# Antibody loop changes against a bacterial plasmid stabilization protein

Target, a bacterial plasmid stabilization protein: MMILFWNEEALREADAAAAFYQNKQSGLGKRFLENLEDAASRIARSPYLYRKIEDNMRKCKLPHFPYAVIYRIRHESIEIIAVIHLRQSPGYWKFRI

Starting Fv, with heavy (HC) and light (LC) chains each numbered sequentially: VH: QVQLVQSGAEVKKPGASVKVSCKASGYLIRFSVIHWVRQAPGQGLEWMGWIQPLDGKANYAQKVQGRVTMTADTSTSTAYMDLRSLRSDDTAVYYCARQTSRRAKLVWGQGTTVTVSS VL: DIVMTQTPLSLSVTPGQPASISCKSSQSLVDSYGDTLLYWYLQKPGQPPQLLIYEVSNRFSGVPDRFSGSGSGTDFTLKISRVEAEDVGIYYCMQALNHTLTFGQGTKVEIK

Computed backbone of the complex, before any changes:
């Protein structure tokens, strides 16, 4: 029963990805965001289920897009740190903590 | 940017219920926590609780526990606050406020006046 | 429950003079990340609250630099270096620790 908070840059990454897919095909931006919502819901339900990638950091892949959610679990909440394309350089989001 | 537009003013009798809506312009309500805050005439701001639209979880202030239900409909980007068993001291302006990050830089709706009179 | 206490509750200021508002919390507002979740709002008549200062001392976008916040732990201060006519309204401190919001009683600022 943990609350989710989003790093502001993670929200910008989500918006940018949705805009990119919407530009490729009408409705695809919405599908991206639905996949992101599904990933966020799965994290909220089972925050310890997904793969650890570093101390305090975990990664949950989107089912139908080459993106993942980077998050950490703190005390009473979950912080979404990044929404990353799987081909991006790892670790750039570490400056957000 | 995201704006919160609330439903119009309501006049109710004691014992009735009121349901105030808060519509976000845009996508982000499902990635938000929506707070409800009220302000009685000439009084300060009083927090009522929050709803997390993503999973429907809510947390209520003790003073309104048992009389309030907060819900959300992500398909319409709308949060709701339903206050039951109204009393005259529930007369207030009711605000919704959106929080996306733990830093709590809130975005506020315009307010909804609810008047409870016998 | 966290109690937020503001002083003074009313302040009458000559234009161009400084003003200072105190806010005290019943417990520390430092979260598990080491951030202090204390905020200042201005509410003008008939309007929702406007954010001035977030996390003790950070001015929100568009807020004039005559507004400054300070403090730590449980004791916080909002300062207005030169009060202007547009600064009239009710000032609230707010805490956001543990995903709840609690407000001070408000400080009404008026021009003499």
């Amino acid at each position: 029963m943990m609350i989710l908070f989003w790093n502001e840059e993670a929200l910008r990454e989500a918006d940018a990805a949705a805009a990119f897919y919407q530009n490729k095909q009408s409705g695809l931006g919405k599908r991206f965001l639905e996949n992101l919502e599904d990933a966020a819901s799965r994290i909220a339900r089972s925050p310890y289920l997904y793969r650890k990638i570093e101390d305090n950091m975990r990664k949950c892949k989107l089912p139908h897009f080459p993106y993942a959610v980077i998050y950490r679990i703190r005390h009473e909440s979950i912080e979404i740190i990044a929404v990353i394309h799987l081909r991006q350089s790892p670790g750039y989001w570490k400056f957000r903590i | 940017q995201v704006q919160l537009v609330q439903s119009g003013a309501e006049v109710k009798k004691p014992g009735a219920s009121v349901k105030v809506s808060c519509k976000a312009s845009g996508y982000l309500i499902r990635f938000s926590v929506i707070h409800w805050v009220r302000q009685a005439p000439g009084q300060g701001l009083e927090w009522m609780g929050w709803i997390q639209p993503l999973d429907g979880k809510a947390n209520y202030a003790q003073k309104v526990q048992g009389r309030v239900t907060m819900t959300a409909d992500t398909s319409t980007s709308t949060a709701y606050m339903d206050l039951r068993s109204l009393r005259s001291d529930d007369t207030a302006v009711y605000y919704c406020a959106r929080q996306t990050s733990r830093r709590a830089k809130l975005v506020w709706g315009q307010g909804t006046t609810v008047t409870v009179s016998s | 429950d966290i109690v937020m206490t503001q002083t003074p509750l009313s302040l009458s200021v000559t234009p161009g003079q400084p003003a200072s508002i105190s806010c005290k919390s019943s417990q520390s507002l430092v979260d598990s990340y080491g951030d202090t979740l204390l905020y200042w709002y201005l509410q003008k008549p008939g309007q929702p609250p406007q954010l001035l200062i977030y996390e003790v001392s950070n001015r929100f976008s568009g807020v004039p630099d005559r507004f400054s916040g300070s403090g730590s732990g449980t004791d916080f201060t909002l300062k207005i270096s030169r009060v202007e006519a547009e600064d009239v309204g009710i000032y609230y401190c707010m805490q956001a620790l543990n995903h709840t919001l609690t407000f001070g009683q408000g400080t009404k600022v008026e021009i003499k």

All structures and binding effects here are model predictions, so experiments might show something different.

## CDR-H3 and the target's N-terminal strand

The first trial, HC S101M/K105R with LC S32Q/H99L, is predicted to bind the target worse than the start. HC M101 packs against target E8, but the salt bridge from HC K105 to E8 disappears, and the arginine finds no stable partner. LC Q32 only grazes target H75, where serine packed, while LC L99 keeps histidine's contacts with target I3 and F5. The lost salt bridge is one plausible cost. The start remains the working design.

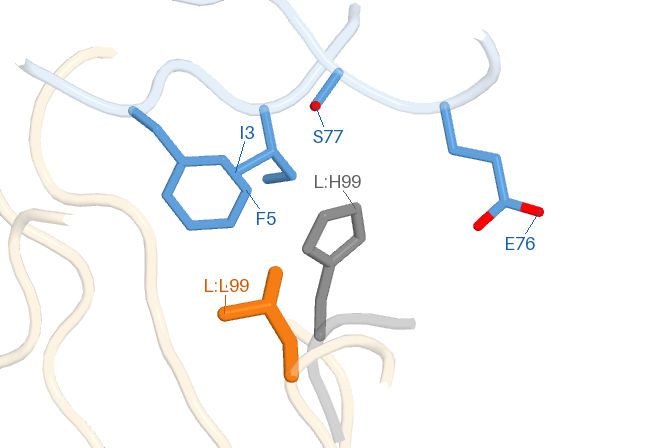
LC H99L beside target I3, F5, E76 and S77, with the old side chain gray, the new one orange and target residues blue. These views use one predicted model apiece and draw its polar contacts as dashes; a bond that most other predictions lack is treated as absent in the text.

Following HC T100V/S101Y/R102N with LC Y33R, predicted affinity decreases relative to the working design. HC V100 still touches target L11, but its backbone hydrogen bond with target W6 is absent. HC N102 gives up arginine's packing against target F5 and its salt bridge with target E79. LC R33 pairs with E79 instead, although this puts it near the positive target R72. New packing between HC Y101 and target N7 apparently does not compensate.

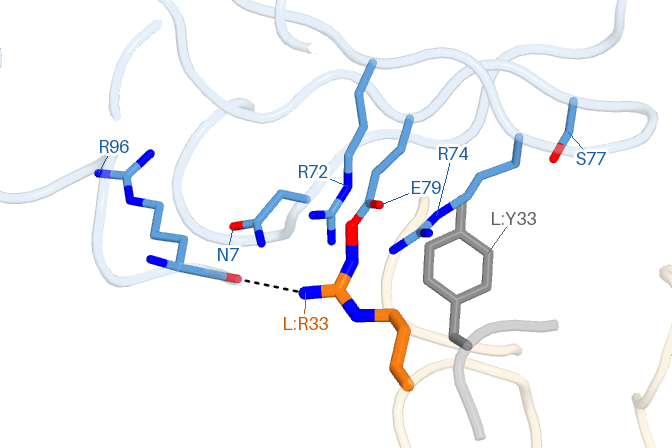
LC Y33R among target residues including R72, R74 and E79.

One would expect the HC W50F/Q52V/T100W variant to bind more weakly than the working design. HC F50 and V52 both stay against target I3, and HC W100 preserves the contacts with target W6 and L11. What goes missing is the hydrogen bonding from HC Q52 to the backbone of target M2 and L4. Valine's side chain cannot make such bonds, which is a likely explanation, though the trial does not isolate it.

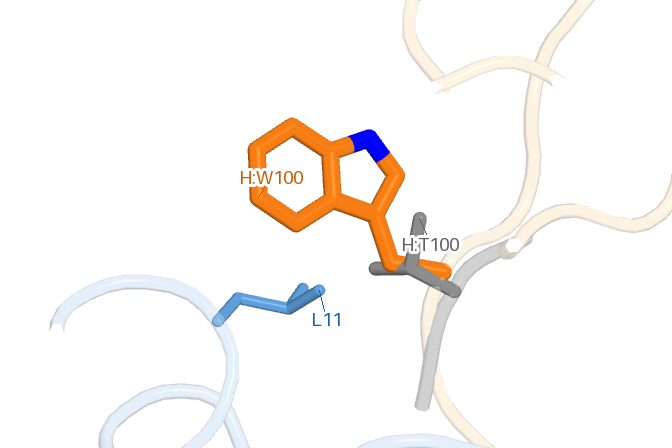
HC T100W next to target L11.

The HC Q52L/Q99I/S101V plus LC Y33R variant is predicted to bind far worse. It has no reliable modelled complex, so we can only reason from the old contacts. Leucine cannot reproduce the hydrogen bonds of HC Q52, the HC Q99 contact with target F5 is altered, and arginine replaces a tyrosine lying against target R74. Any of these could contribute.

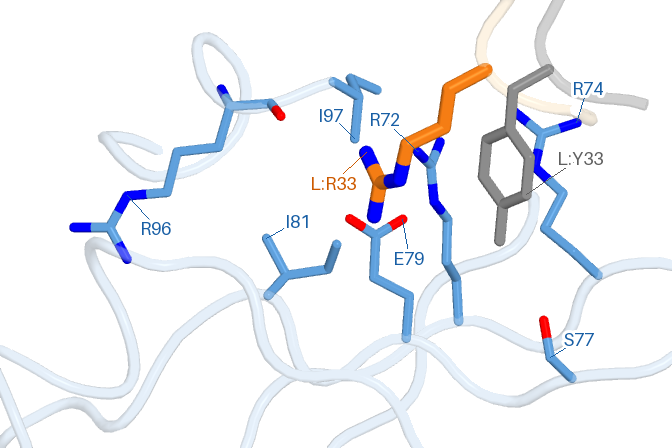
LC Y33R, with the variant laid onto the earlier design's pose, near target R72, R74 and E79.

## CDR-H1, CDR-H2 and the helical face

With HC L54G alone, computed affinity falls sharply from that of the working design. The leucine sits against target L4 on the strand and A40 and S41 on a helix, spanning the two elements. The glycine variant cannot be placed with confidence. Because this is a single change, the loss belongs to this position, probably through removal of hydrophobic bulk and perhaps through a looser CDR-H2.

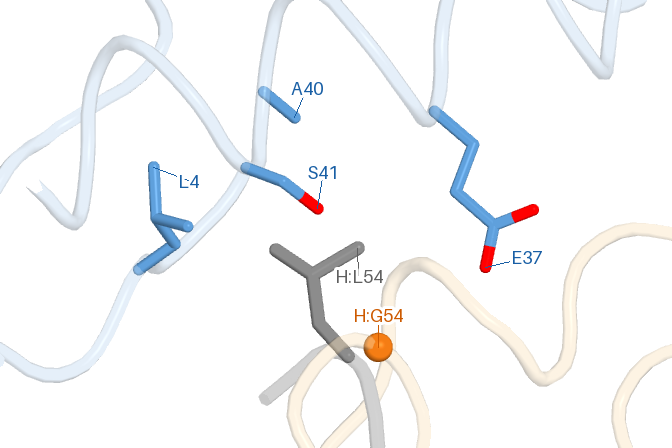
HC L54G with target L4, E37, A40 and S41.

HC Y27V/F31M/S101L with LC S32V would be expected to bind much more weakly than the working design. Before the changes, HC Y27 rests on target L33, HC F31 on target W6, L36 and E37, and LC S32 on target H75. No dependable binding arrangement emerges afterwards. Removing both aromatic rings from a largely hydrophobic patch may be the problem, but the other changes cannot be excluded.

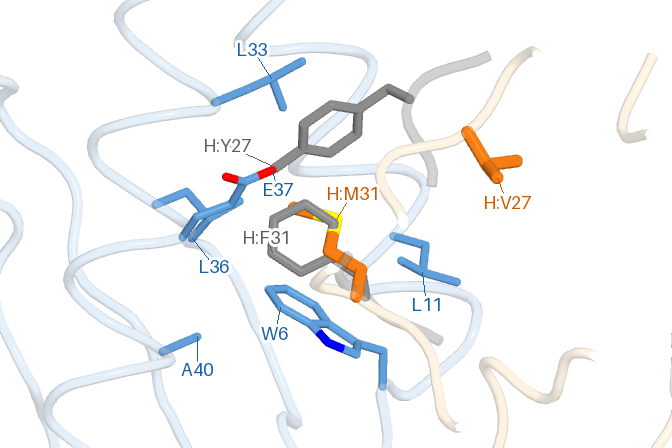
HC F31M and Y27V near target W6, L11, L33, L36 and E37.

The HC F31N/S101R plus LC Y33R variant binds the target worse in the prediction. HC N31 touches target W6 and L11 but lacks phenylalanine's reach to L36 and E37. HC R101 forms a salt bridge with target E8 while HC K105 loses its own, so one partner merely replaces another. LC R33 again pairs with target E79 while approaching target R72 and R74, where repulsion may offset the attraction.

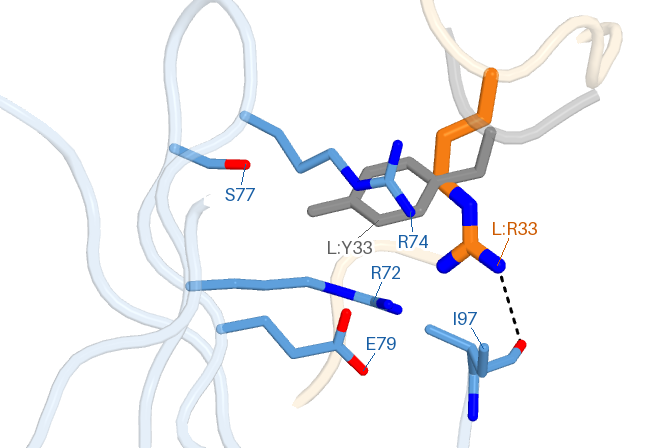
LC Y33R beside target R72, R74, S77 and E79.

Modelled affinity drops steeply after HC F31E/Q52Y/S101N, and the new contacts are too uncertain to read. HC S101 had little contact to lose, so suspicion falls on the other two changes. Glutamate puts a negative charge where HC F31 met hydrophobic residues and target E37, and tyrosine may be too bulky to follow HC Q52 along the target backbone.

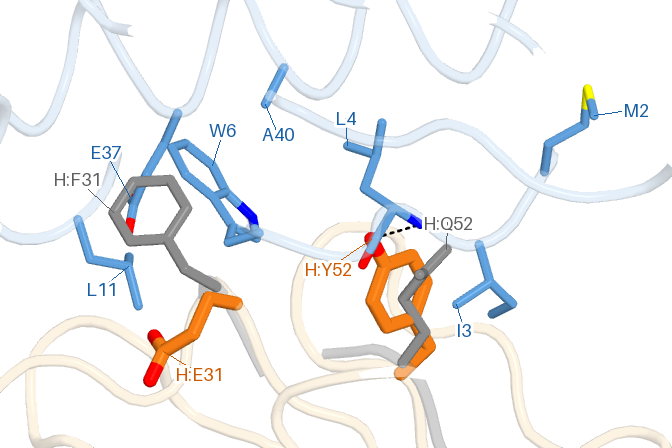
HC F31E and Q52Y with target M2, I3, L4, W6 and E37.

## The strand face and its charged edge

One would expect HC W50M/T100M/S101F with LC H99T to bind more weakly than the working design, which is still the start. HC M50 contacts target M1, whereas tryptophan covered I3. HC M100 keeps target L11 but loses the backbone bond to W6. HC F101 spreads over target N7, E8 and L11, and LC T99 retains target I3 and F5. The added packing seems a poor exchange for the lost strand contacts.

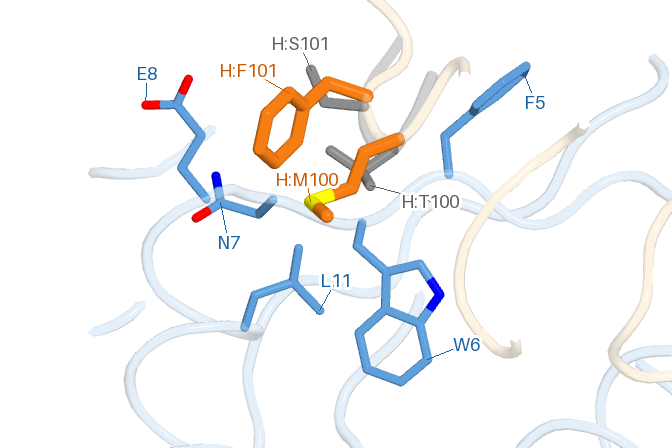
HC S101F and T100M alongside target F5, W6, N7, E8 and L11.

The HC D55N/T100V plus LC Y33E variant is predicted to bind the target better. LC E33 keeps tyrosine's packing against target R74 and adds salt bridges to R72 and R74. HC N55 settles against target M1, where aspartate only brushed A44. HC V100 holds both target L11 and the W6 backbone bond, so valine itself is compatible with that bond. Charge matching at LC position 33 is the most appealing explanation, consistent with the arginine variants, though it is not tested alone. All three changes enter the working design.

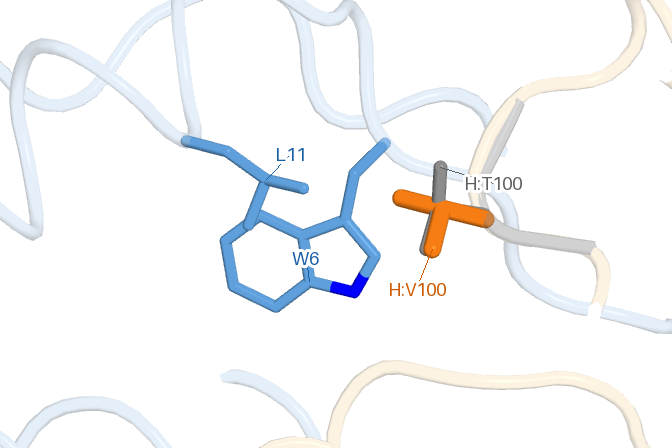
HC T100V beside target W6 and L11.

Following HC A58T/S101D/R103D with LC E33D, predicted affinity stays about level with the new working design. The shorter LC D33 bridges to target R74 but no longer to R72, and HC D101 sits near the like-charged target E8. On the other hand, LC H99 gains a hydrogen bond to the target E76 backbone, and HC R102 is no longer close to target R72. HC positions 58 and 103 have no lasting contact before or after. The effects may cancel, and none of these changes is kept.

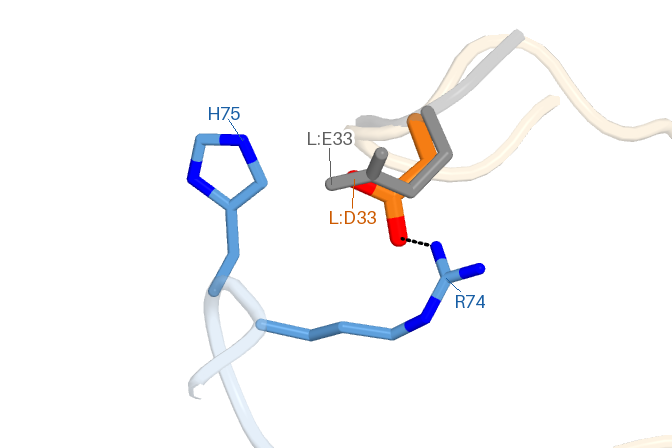
LC E33D near target R74 and H75, with the old binder laid onto the new pose.

The HC F31M/V33I/N55F/Q99W variant would be expected to bind more weakly than the working design. HC M31 trades target L11 for E37 and A40 and adds a hydrogen bond from its backbone to W6. HC F55 extends from target M1 to S41 and A44, while HC I33 and W99 keep their predecessors' strand contacts. HC Q52 stops packing against target L4, but overall the contacts do not explain the result. Touching more of the target is no guarantee of a better prediction.

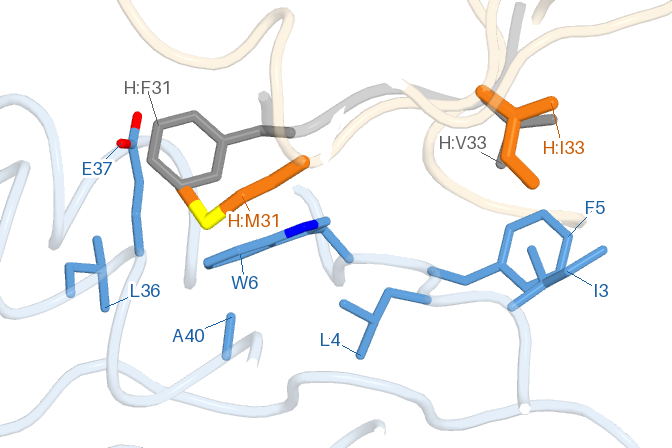
HC F31M and V33I among target I3, F5, W6, L36, E37 and A40.

HC Q52D/S101D with LC H99Y is predicted to bind far worse, with no trustworthy placement on the target. Aspartate is shorter than HC Q52 and lacks its amide donor, so it may fail to bond with the target L4 backbone. Tyrosine could also crowd the spot where LC H99 meets target I3 and F5. HC S101D is a less obvious suspect, having appeared in a roughly neutral variant.

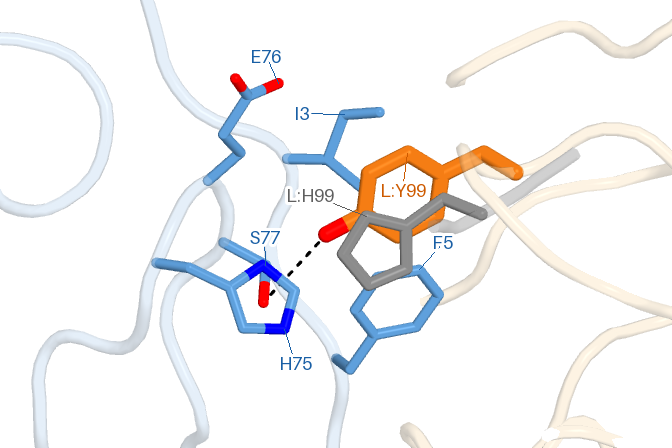
LC H99Y with target I3, F5, H75, E76 and S77.

## In and around CDR-H1

With HC S32G alone, computed affinity is roughly maintained. The serine has no consistent target contact, and glycine only skims target L4 and W6. Nearby, HC F31 gains packing against target E37 and HC Q52 regains its bond to the target M2 backbone, while packing is lost between HC Q52 and target L4 and between HC N55 and target M1. This looks like an even trade, and the working design keeps serine.

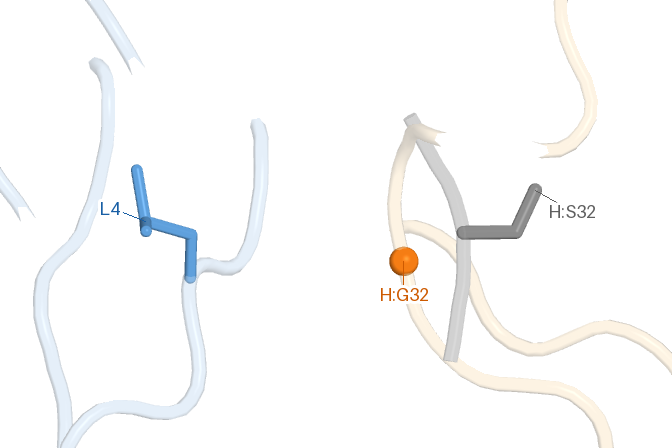
HC S32G next to target L4.

One would expect HC F31M/Q99D/R102E/K105G to bind far more weakly than the working design. Its bound geometry is unresolved. The changes remove the HC F31 ring from target W6, L11 and L36, and put acids at both CDR-H3 positions that lay against target F5. With HC K105 also gone, the loop becomes much more negative near target E8 and E79, which could repel it.

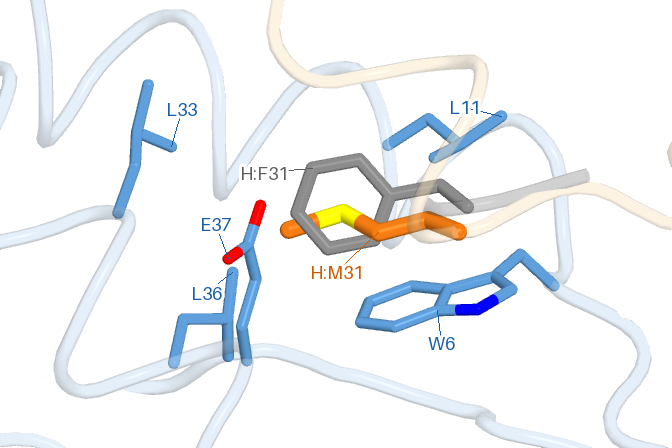
HC F31M with target W6, L11, L33, L36 and E37.

The HC L28N/R30K/K57N/S101G variant is predicted to bind the target better. HC K30 preserves arginine's packing and salt bridge with target E37. HC N57 keeps the hydrogen bond to the target M1 backbone without lysine's packing. HC N28, like the leucine, has no persistent contact, HC G101 remains marginal, and HC Y27 leaves target L33. These contacts offer no clear reason for the gain, although altered loop conformation is a possibility. All four changes are carried forward.

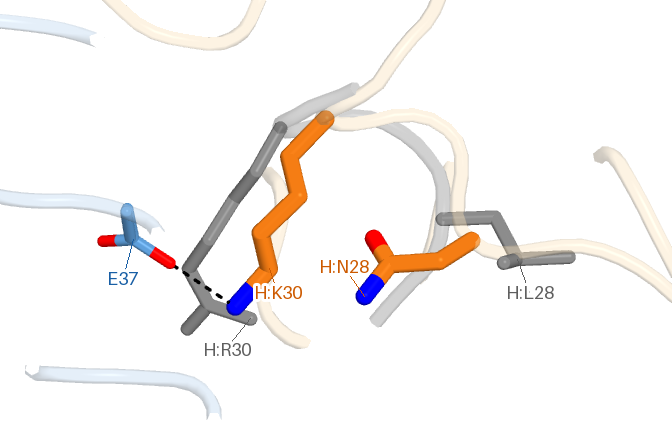
HC R30K and L28N beside target E37.

When HC S32G is made on this updated working design, predicted affinity increases, and the change is kept. Glycine again just brushes target L4 and W6, where serine had no stable contact. HC Q52 recovers its bond to the target M2 backbone and LC H99 gains packing against target E76, this time with no accompanying losses. The benefit is probably indirect, and the earlier neutral result suggests that it depends on the surrounding sequence.

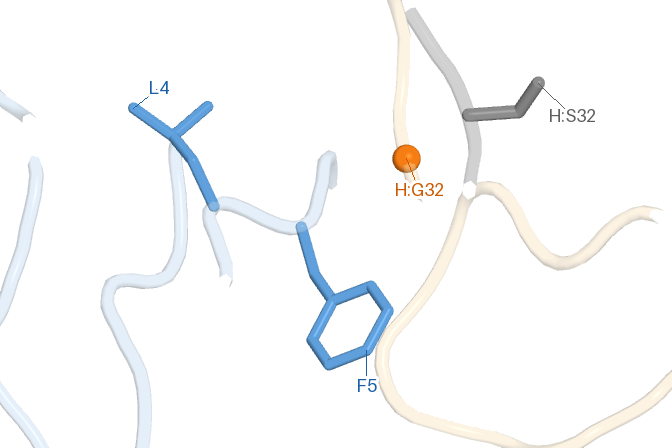
HC S32G beside target L4 and F5.

## The interface as a whole

The best design overall carries HC L28N/R30K/S32G/D55N/K57N/T100V/S101G and LC Y33E. It is predicted to bind far better than the start, and its interface is modelled with confidence.

Final sequence: VH: QVQLVQSGAEVKKPGASVKVSCKASGYNIKFGVIHWVRQAPGQGLEWMGWIQPLNGNANYAQKVQGRVTMTADTSTSTAYMDLRSLRSDDTAVYYCARQVGRRAKLVWGQGTTVTVSS VL: DIVMTQTPLSLSVTPGQPASISCKSSQSLVDSEGDTLLYWYLQKPGQPPQLLIYEVSNRFSGVPDRFSGSGSGTDFTLKISRVEAEDVGIYYCMQALNHTLTFGQGTKVEIK

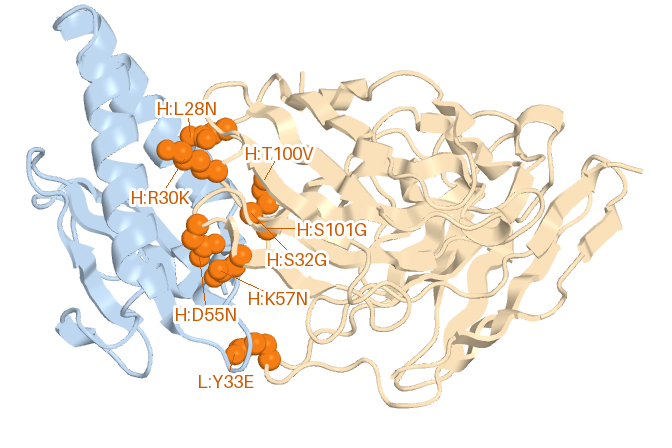
The whole final complex, with the target pale blue, the binder pale orange and side chains that differ from the start as orange spheres.

The predictions favor a binder that holds the target's N-terminal strand through both backbone and side chains. HC Q52 supplies an amide for the backbone of target M2 and L4, and every variant replacing it fares worse, though always with other changes present. HC V100 pairs with the target W6 backbone and covers L11. HC V33, W50 and Q99 and LC H99 pack around target I3 and F5. Toward the helices, the preference is for an aromatic ring at HC 31 and a hydrophobic side chain at HC 54, where the leucine has support from a single change.

Around this core, the favored charges complement the target locally: an acid at LC 33 for target R72 and R74, assisted at R74 by LC D31, and basic residues at HC 30, 102 and 105 for target E37, E79 and E8 respectively. HC N28 also hydrogen bonds to target E37 in the final model. Glycine suits HC 32 in the final sequence context and is accommodated at HC 101.

The predictions argue against stripping the side chain from HC L54. Less directly, since the evidence comes from combined changes, they also disfavor replacing HC Q52 or F31, putting arginine at LC 33, adding large side chains at HC 101, and making the CDR-H3 residues over target F5 acidic.